Edits to a minibinder against ribosomal protein bL9

The target was large ribosomal subunit protein bL9 from Actinomycetota, or possibly one domain of it.

Target sequence: MKVILKRDVDNLGEAGDVVDVANGYGNNYLVPRGLAMRATKGALADAEAMQRSRQRRAERSRAAAEEQQAELERAPVVLTANADDEGTLYGSVGVTQVAKGISEQLGAKVEKKRIRLDRPIKETGVHDVPVQLHADVVATVRVEIAPA

Starting binder, the initial baseline: MSYREVLEEIRRASDDPRVQRLVEEHAAAVDAAMAGEYPSVEELQQKLLARSGEFSSRIFQLVKADPALERRFKRLMTAYLRALVRDMKRAQAQ

Co-folded model of the target and the binder:
């Protein structure tokens, strides 16, 4: 039998999904517990339309994140900082400086919380800084720090 | 090492003709910039660092499929940036 899930059910599907289940499982467990409803012809058509709409929204959100990834990866962010002769910074470069560089040099605005910098950068050179744009999309911003 | 010596190390690190052409073009652009006139050392430095960013972006696009080569180029670019700024400042102090 086909049923429409009203809630997320582990190992079966998410709320709104149309799934094919054994008649006993549907009639004696899922429907009586409010976890699913019987798929009438009209309910099935509505559920399928909602499912397509959710998929299209997720695809657009991912596509937008992929476009932002391309913008963030088109060129490095080049910063200067005071450093010793061995390339160790007297201070550091953190998410605030990276976000500012992204805004000024790449023309993109990225929330600091999306910038995955485990520790402030304390050395000159080339550093790859992950930026979480979407669950499945991570941009790698190349940050080049030259001595001042 | 001078910035030119480091650029030669970058050129030799890959047999890809596209990498070698980028190094040659970048070296020529840096030499031309170093010979030019600028209102200040800071303006020359900004120009050199911007060119270095364009150069590194193109290089890393070409080598990104080879993790060992990418790591080597990160180290070489780090050495290059230090040498470039040092050599630029020494040339301008004269």
């Amino acid at each position: 039998m086909k049923v429409i899930l009203k809630r997320d059910v582990d190992n079966l599907g998410e709320a709104g999904d149309v799934v094919d289940v054994a008649n006993g499982y549907g009639n004696n467990y899922l429907v009586p517990r409010g976890l699913a409803m019987r798929a009438t012809k009209g309910a099935l058509a509505d559920a399928e339309a909602m499912q397509r709409s959710r998929q299209r929204r997720a695809e657009r959100s991912r596509a937008a994140a992929e476009e932002q990834q391309a913008e963030l990866e088109r060129a490095p962010v080049v910063l200067t900082a005071n450093a010793d002769d061995e390339g160790t910074l007297y201070g550091s470069v953190g998410v605030t400086q990276v976000a500012k560089g992204i805004s000024e040099q790449l023309g993109a605005k990225v929330e600091k919380k999306r910038i995955r910098l485990d520790r402030p950068i304390k050395e000159t050179g080339v550093h790859d800084v992950p930026v979480q744009l979407h669950a499945d999309v991570v941009a790698t911003v190349r940050v080049e720090i030259a001595p001042a | 090492m001078s910035y030119r010596e480091v650029l030669e190390e970058i050129r030799r690190a890959s047999d890809d003709p596209r990498v070698q052409r980028l190094v040659e073009e970048h070296a020529a652009a840096v030499d031309a910039a170093m010979a030019g006139e600028y209102p200040s050392v800071e303006e020359l430095q900004q120009k050199l660092l911007a060119r270095s960013g364009e150069f590194s972006s193109r290089i890393f696009q070409l080598v990104k499929a080879d993790p060992a080569l990418e790591r080597r180029f990160k180290r070489l670019m780090t050495a290059y940036l230090r040498a470039l700024v040092r050599d630029m400042k020494r040339a301008q102090a004269q």

Nothing was tested at the bench, so all structures and all effects on binding are a model's predictions.

The first variant carried L49N and L84R, and its predicted affinity was far lower than the baseline's. Binder L49, on helix 3, had rested against target V78 and A146, while L84, on helix 4, had no consistent partner. The variant could not be placed on the target with confidence. A polar asparagine may have suited that nonpolar patch poorly, though the new arginine could also have disturbed the binder itself.

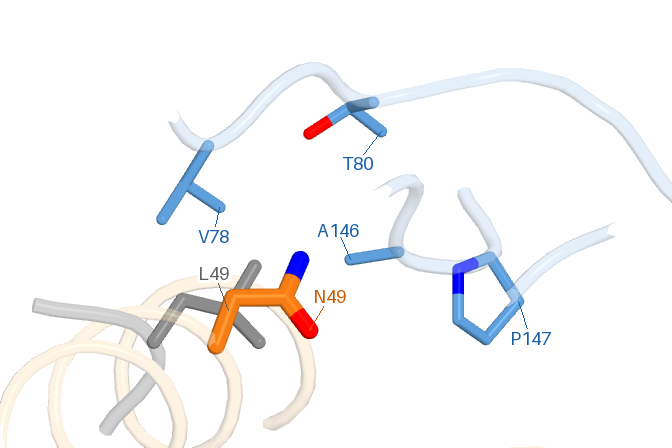
L49N beside target V78, T80, A146 and P147, with the old side chain in gray, the new one in orange and target residues in blue. These views use one predicted model apiece and draw its polar contacts as dashes; the description keeps to bonds found in a majority of the models.

L49K with L81Y ranked far worse. Lysine brought a charge to the position facing target V78 and A146, and tyrosine added bulk on helix 4, where L81 had only grazed target E144, I145 and P147. No reliable complex emerged, so neither edit could be singled out.

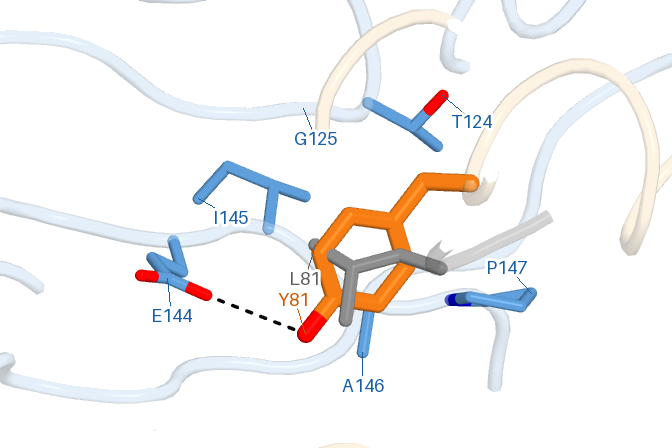
L81Y with target G125 and E144 through P147.

T78L and R82Y, both on helix 4, were expected to hurt greatly, and the binding mode became uncertain. Binder T78 had lain against target G125 and hydrogen-bonded to the backbone of V126, while R82 had leaned on target E86 and bonded to its backbone. Leucine has no hydroxyl to replace threonine's, and tyrosine lacks arginine's flexible reach, so both polar attachments were plausibly compromised.

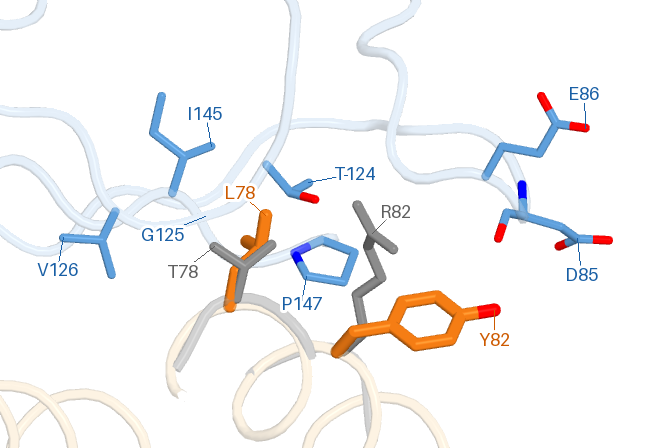
T78L and R82Y laid onto the baseline's pose, near target E86, T124, G125 and V126.

With S52L and M77I, predicted affinity was far higher. Binder M77, on helix 4, had only brushed target V126, whereas I77 packed against it, pairing two branched hydrophobic side chains. Position 52, on helix 3, stayed at the fringe of target E144 as either serine or leucine. The contacts pointed toward I77, but leucine might also have steadied its helix, and the edits were not tested apart. Both were carried into the new baseline.

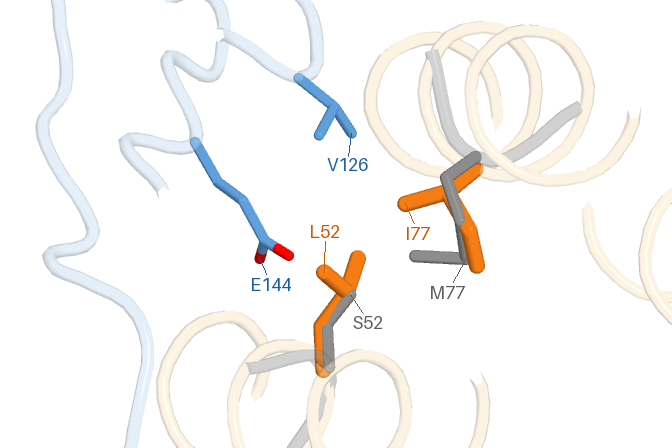
M77I and S52L with target V126 and E144.

The variant with L49R and K89R ranked far worse than this baseline and had no dependable placement. Binder K89, late in helix 4, had hydrogen-bonded to the backbone of target A148, something arginine could do in principle. Exchanging L49 for a long, charged residue beside target V78 and A146 was the sharper chemical change, and so the likelier suspect.

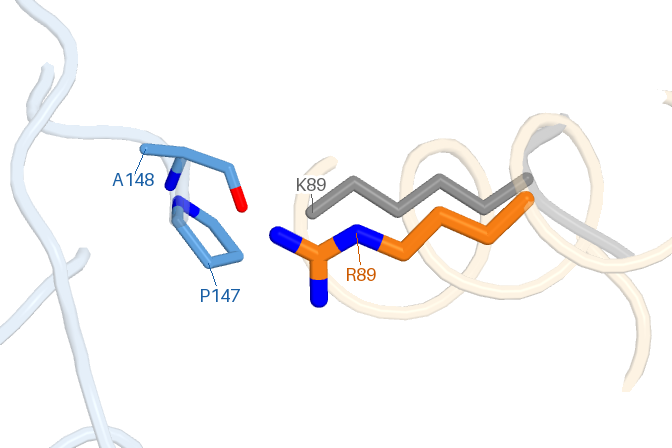
K89R laid onto the baseline's pose, beside target P147 and A148.

Predicted affinity was much lower for F60Y with E70Q. Binder F60, on helix 3, had covered target V126 and R142; tyrosine kept only R142. On helix 4, E70 had formed a salt bridge with target R142, and the neutral glutamine found no lasting partner. Removing the charge also ended an unfavorable approach to target D128, but that relief apparently did not make up for the lost bridge and packing.

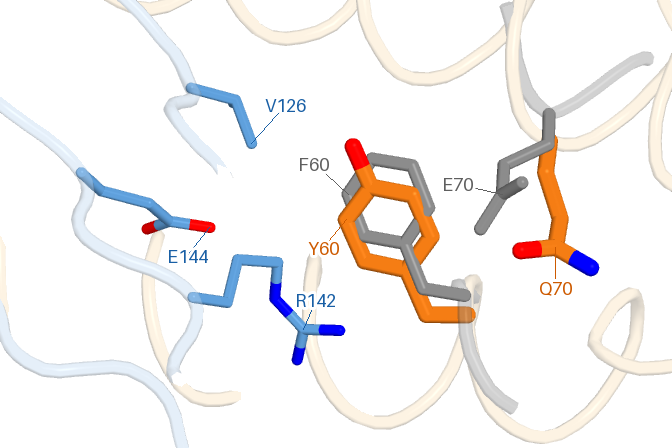
F60Y and E70Q with target V126, R142 and E144.

S56D together with L81V was expected to hurt badly. Binder S56, on helix 3, had hydrogen-bonded to target E144, and aspartate would put a negative charge next to that acid. L81, which in this baseline sat against target I145 and A146, gave way to a shorter side chain less suited to a helix. Either could explain why the model no longer settled on a pose.

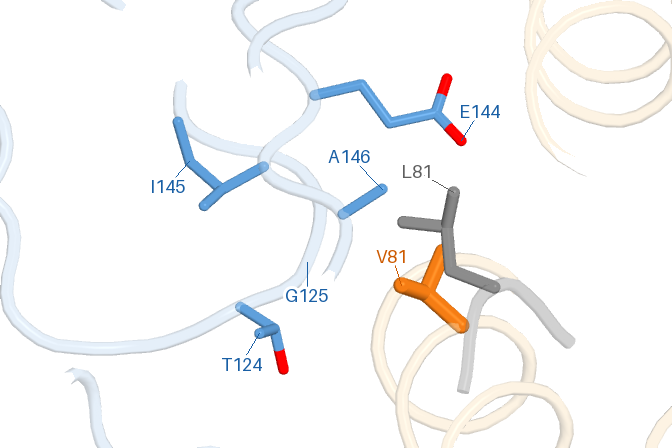
L81V near target G125, E144, I145 and A146.

Next came G53V and K89L, which ranked far worse and left the complex poorly defined. Binder G53, on helix 3, had lightly touched target P76, V78 and E144, perhaps leaving too little room for valine. Leucine at 89 had no side-chain donor for the bond that lysine had made to the backbone of target A148.

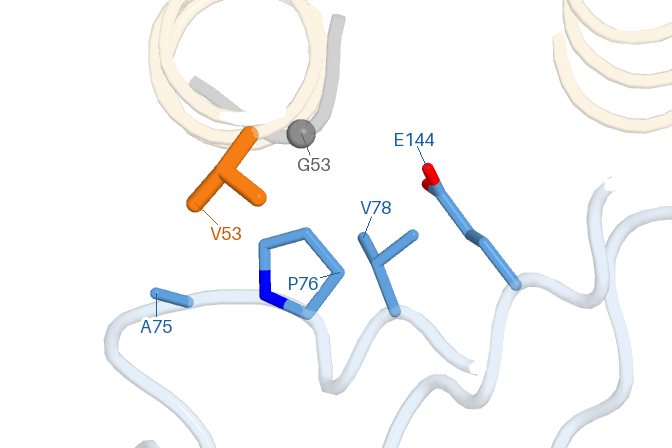
G53V with target A75, P76, V78 and E144.

For L52V with L81V, predicted affinity was far lower, without a trustworthy pose. Binder L52 had been only marginally in contact with target E144, whereas L81 had packed on target I145 and A146. Both variants containing V81 had fared poorly, suggesting that leucine's reach mattered, although two valines might also have weakened the binder's helices here.

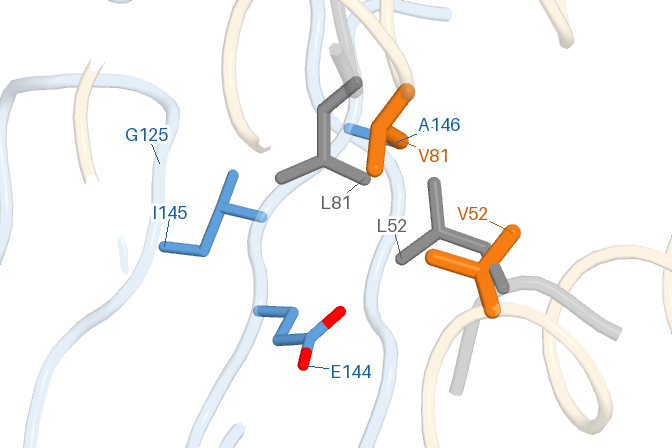
L81V and L52V with target G125, E144, I145 and A146.

F60E and T78I were expected to hurt severely, and the model could not position the variant reliably. Glutamate might have paired with target R142, but it could not supply the ring that F60 had spread over R142 and V126. Isoleucine kept threonine's branching while dropping the hydroxyl needed to bond to the backbone of target V126.

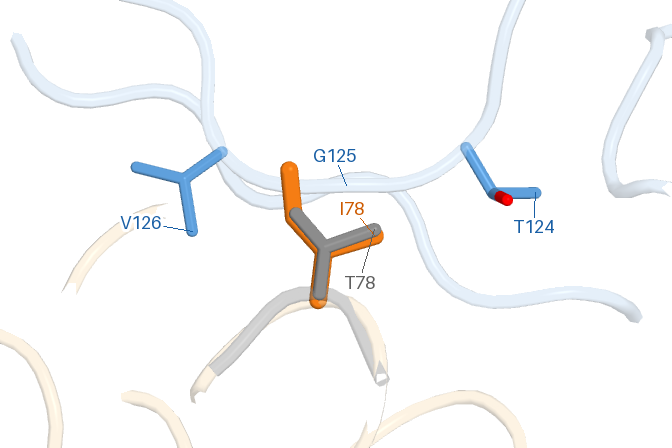
T78I laid onto the baseline's pose, beside target T124, G125 and V126.

Combining F60G with R82M gave a variant that ranked far worse. Glycine made no sustained contact where the ring had met target V126 and R142. Methionine packed against target G87, T124 and P147, but gave up the hydrogen bond to T124 that R82 made in this baseline. Elsewhere, binder S56 lost its bond to target E144, E70 its bridge to R142, and I77 its packing on V126. That spread suggested the ring had helped hold its neighbors in place, though the methionine may have contributed.

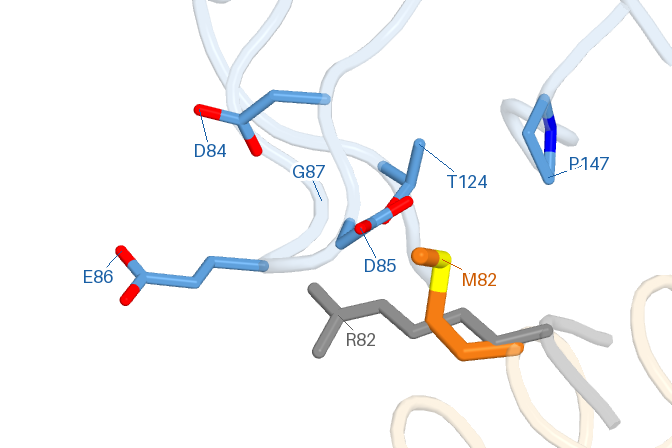
R82M among target E86, G87, T124 and P147.

The pair S56Y and K74H had much lower predicted affinity and no well-determined binding mode. Binder K74, on helix 4, had lain along target V126 and formed a salt bridge with D128, despite the like charge of R142 nearby. Histidine, shorter and mostly neutral, was unlikely to keep that bridge. Tyrosine may also have been too large where the small S56 had bonded to target E144.

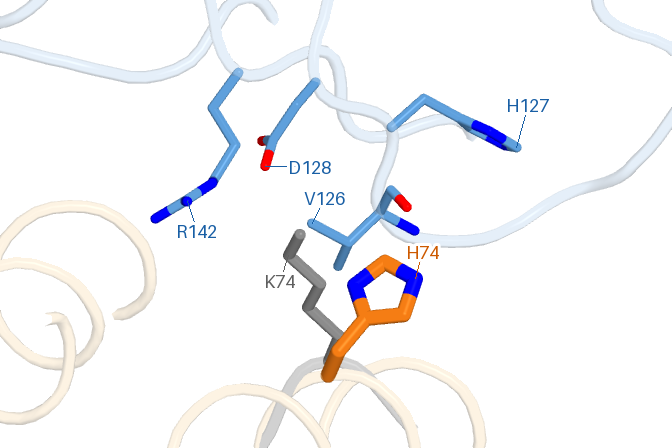
K74H laid onto the baseline's pose, near target V126, H127, D128 and R142.

Q45I with R82I ranked far worse as well. Binder Q45, on helix 3, had skimmed target T80, P147 and A148, and isoleucine there kept no regular contact. I82 only grazed target T124 and P147, in place of arginine's hydrogen bond to T124. Losing polar reach at both positions was a plausible cost.

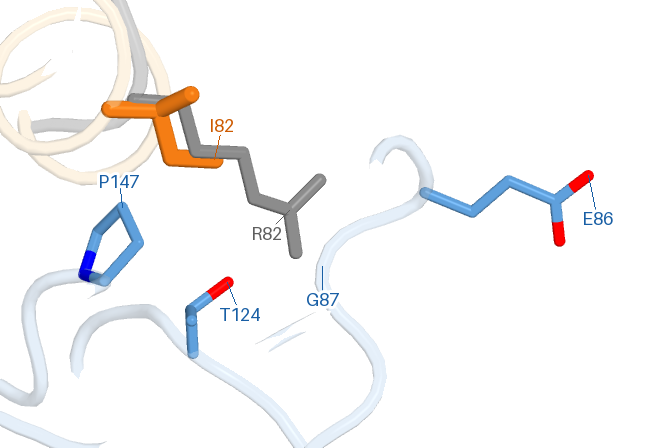
R82I with target E86, G87, T124 and P147.

L49A and F55L were expected to hurt substantially, leaving the binder's placement in doubt. Alanine kept position 49 nonpolar but was probably too short to cover target V78 and A146. Binder F55, on helix 3, had made no stable contact with the target, so any effect of shrinking it presumably came through the binder's own fold.

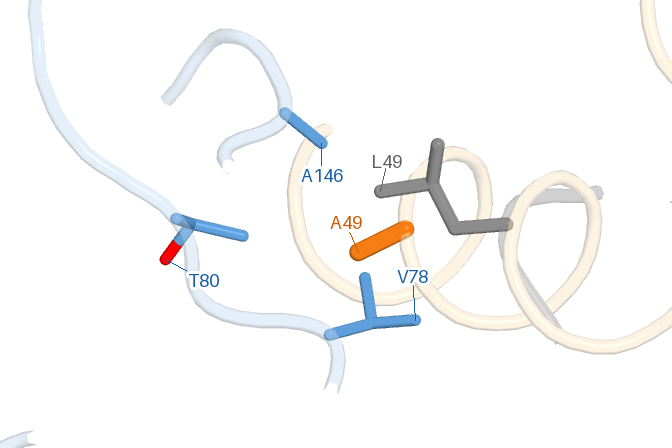
L49A with target V78, T80 and A146.

Predicted affinity was higher with F60W and Q61N. Tryptophan retained the packing on target V126 and R142, extended it to P76, and added a hydrogen bond to E144, as its larger ring and NH group allow. Binder S57 also came to rest against target P76. At 61, on helix 3, glutamine's faint contact with target E73 disappeared. The gain most likely came from W60, although it was never tried alone. Both edits joined the baseline.

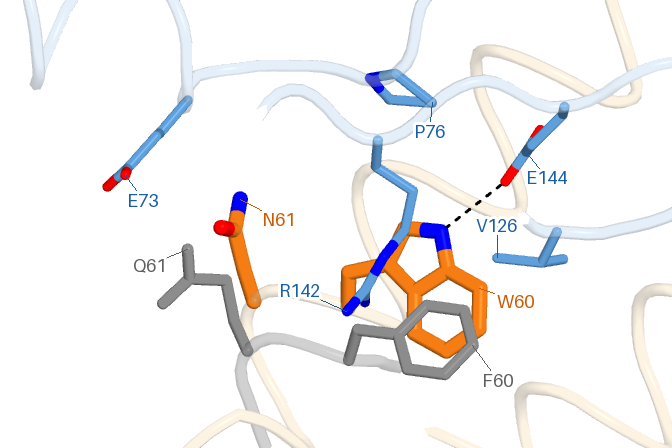
F60W and Q61N with target E73, P76, V126, R142 and E144.

Against this baseline, K74Y with R82K ranked worse. Tyrosine still packed on target V126, gained a bond to its backbone and avoided the like charge of R142, but it lost the salt bridge to D128. Binder R82 had by now been bonding to both the backbone and side chain of target T124; lysine merely brushed T124 and E86. Positive charge alone seemed not to replace arginine's broad set of hydrogen-bond donors.

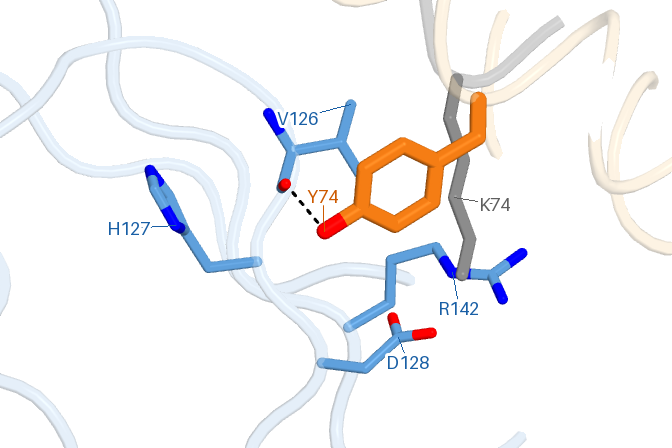
K74Y near target V126, H127, D128 and R142.

L52N with K74R was expected to hurt. Asparagine turned a marginal contact with target E144 into a hydrogen bond. Arginine preserved lysine's contacts, including the bridge to target D128 and the unfavorable closeness to R142, and added a bond to the backbone of V126. Other contacts shifted: binder S57 traded packing on target P76 for a bond to the backbone of target R74, binder R82 swapped the backbone of target T124 for that of E86, and L81 left target G125. The local gains did not explain the result, which may have reflected this rearrangement.

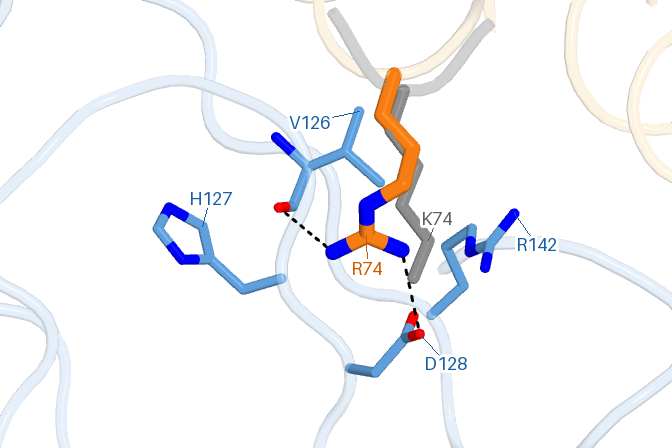
K74R near target V126, H127, D128 and R142.

With L49F and L81G, predicted affinity was far lower and the complex could not be modelled with confidence. Binder L49 had packed on target A146, and L81 on G125, I145 and A146. Glycine removed the latter side chain entirely and probably loosened helix 4, while phenylalanine may have been a poor fit at 49.

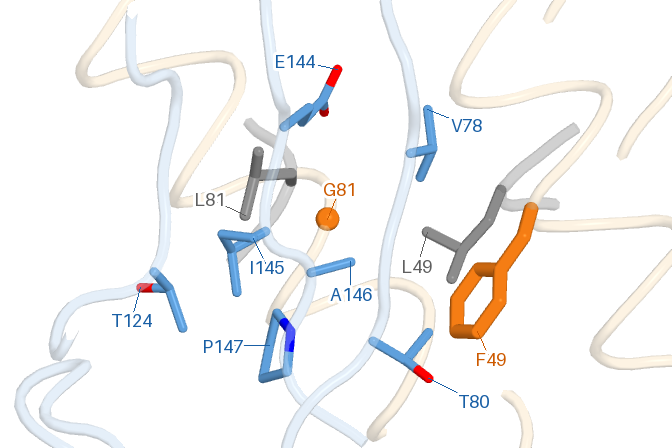
L81G and L49F with target V78, T80, I145, A146 and P147.

The best design overall was the baseline carrying S52L, M77I, F60W and Q61N. It ranked far better than the starting binder, and its interface was predicted with confidence.

Final sequence: MSYREVLEEIRRASDDPRVQRLVEEHAAAVDAAMAGEYPSVEELQQKLLARLGEFSSRIWNLVKADPALERRFKRLITAYLRALVRDMKRAQAQ

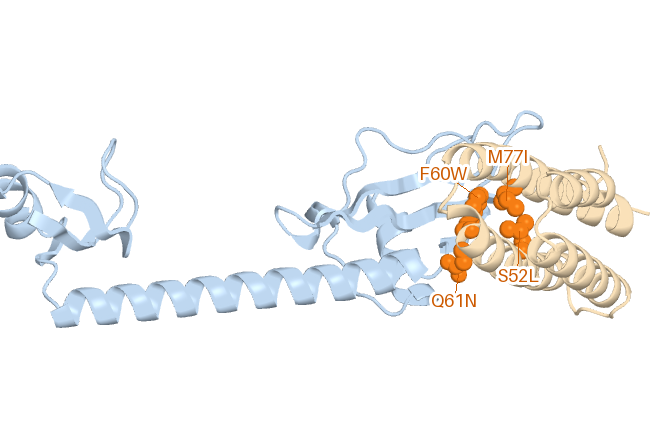
The final complex, with the target in pale blue, the binder in pale orange and the side chains that differ from the start as orange spheres.

For this target, the predictions favor binder helices 3 and 4 presenting well-fitted hydrophobic side chains. These are tryptophan at 60, spanning target P76, V126 and R142 and bonding to E144; isoleucine at 77 against V126; leucines at 49 and 81 around A146; and valine at 85 on P147. Around them, the favored polar residues are S56 for target E144, an acid at 70 for R142, lysine at 74 for D128, and arginine at 82 for T124. Binder T78, Q45 and K89 supply hydrogen bonds to the target backbone at V126, P147 and A148, respectively.

The predictions disfavor charged, polar or resized replacements for the leucines at 49 and 81, loss of the ring at 60, added bulk at 53 or 56, and nonpolar residues in place of the donors at 78, 82 and 89. Extra hydrogen bonds did not ensure a better rank when existing contacts were lost. Because every variant carried two edits, these preferences remain inferences about individual positions.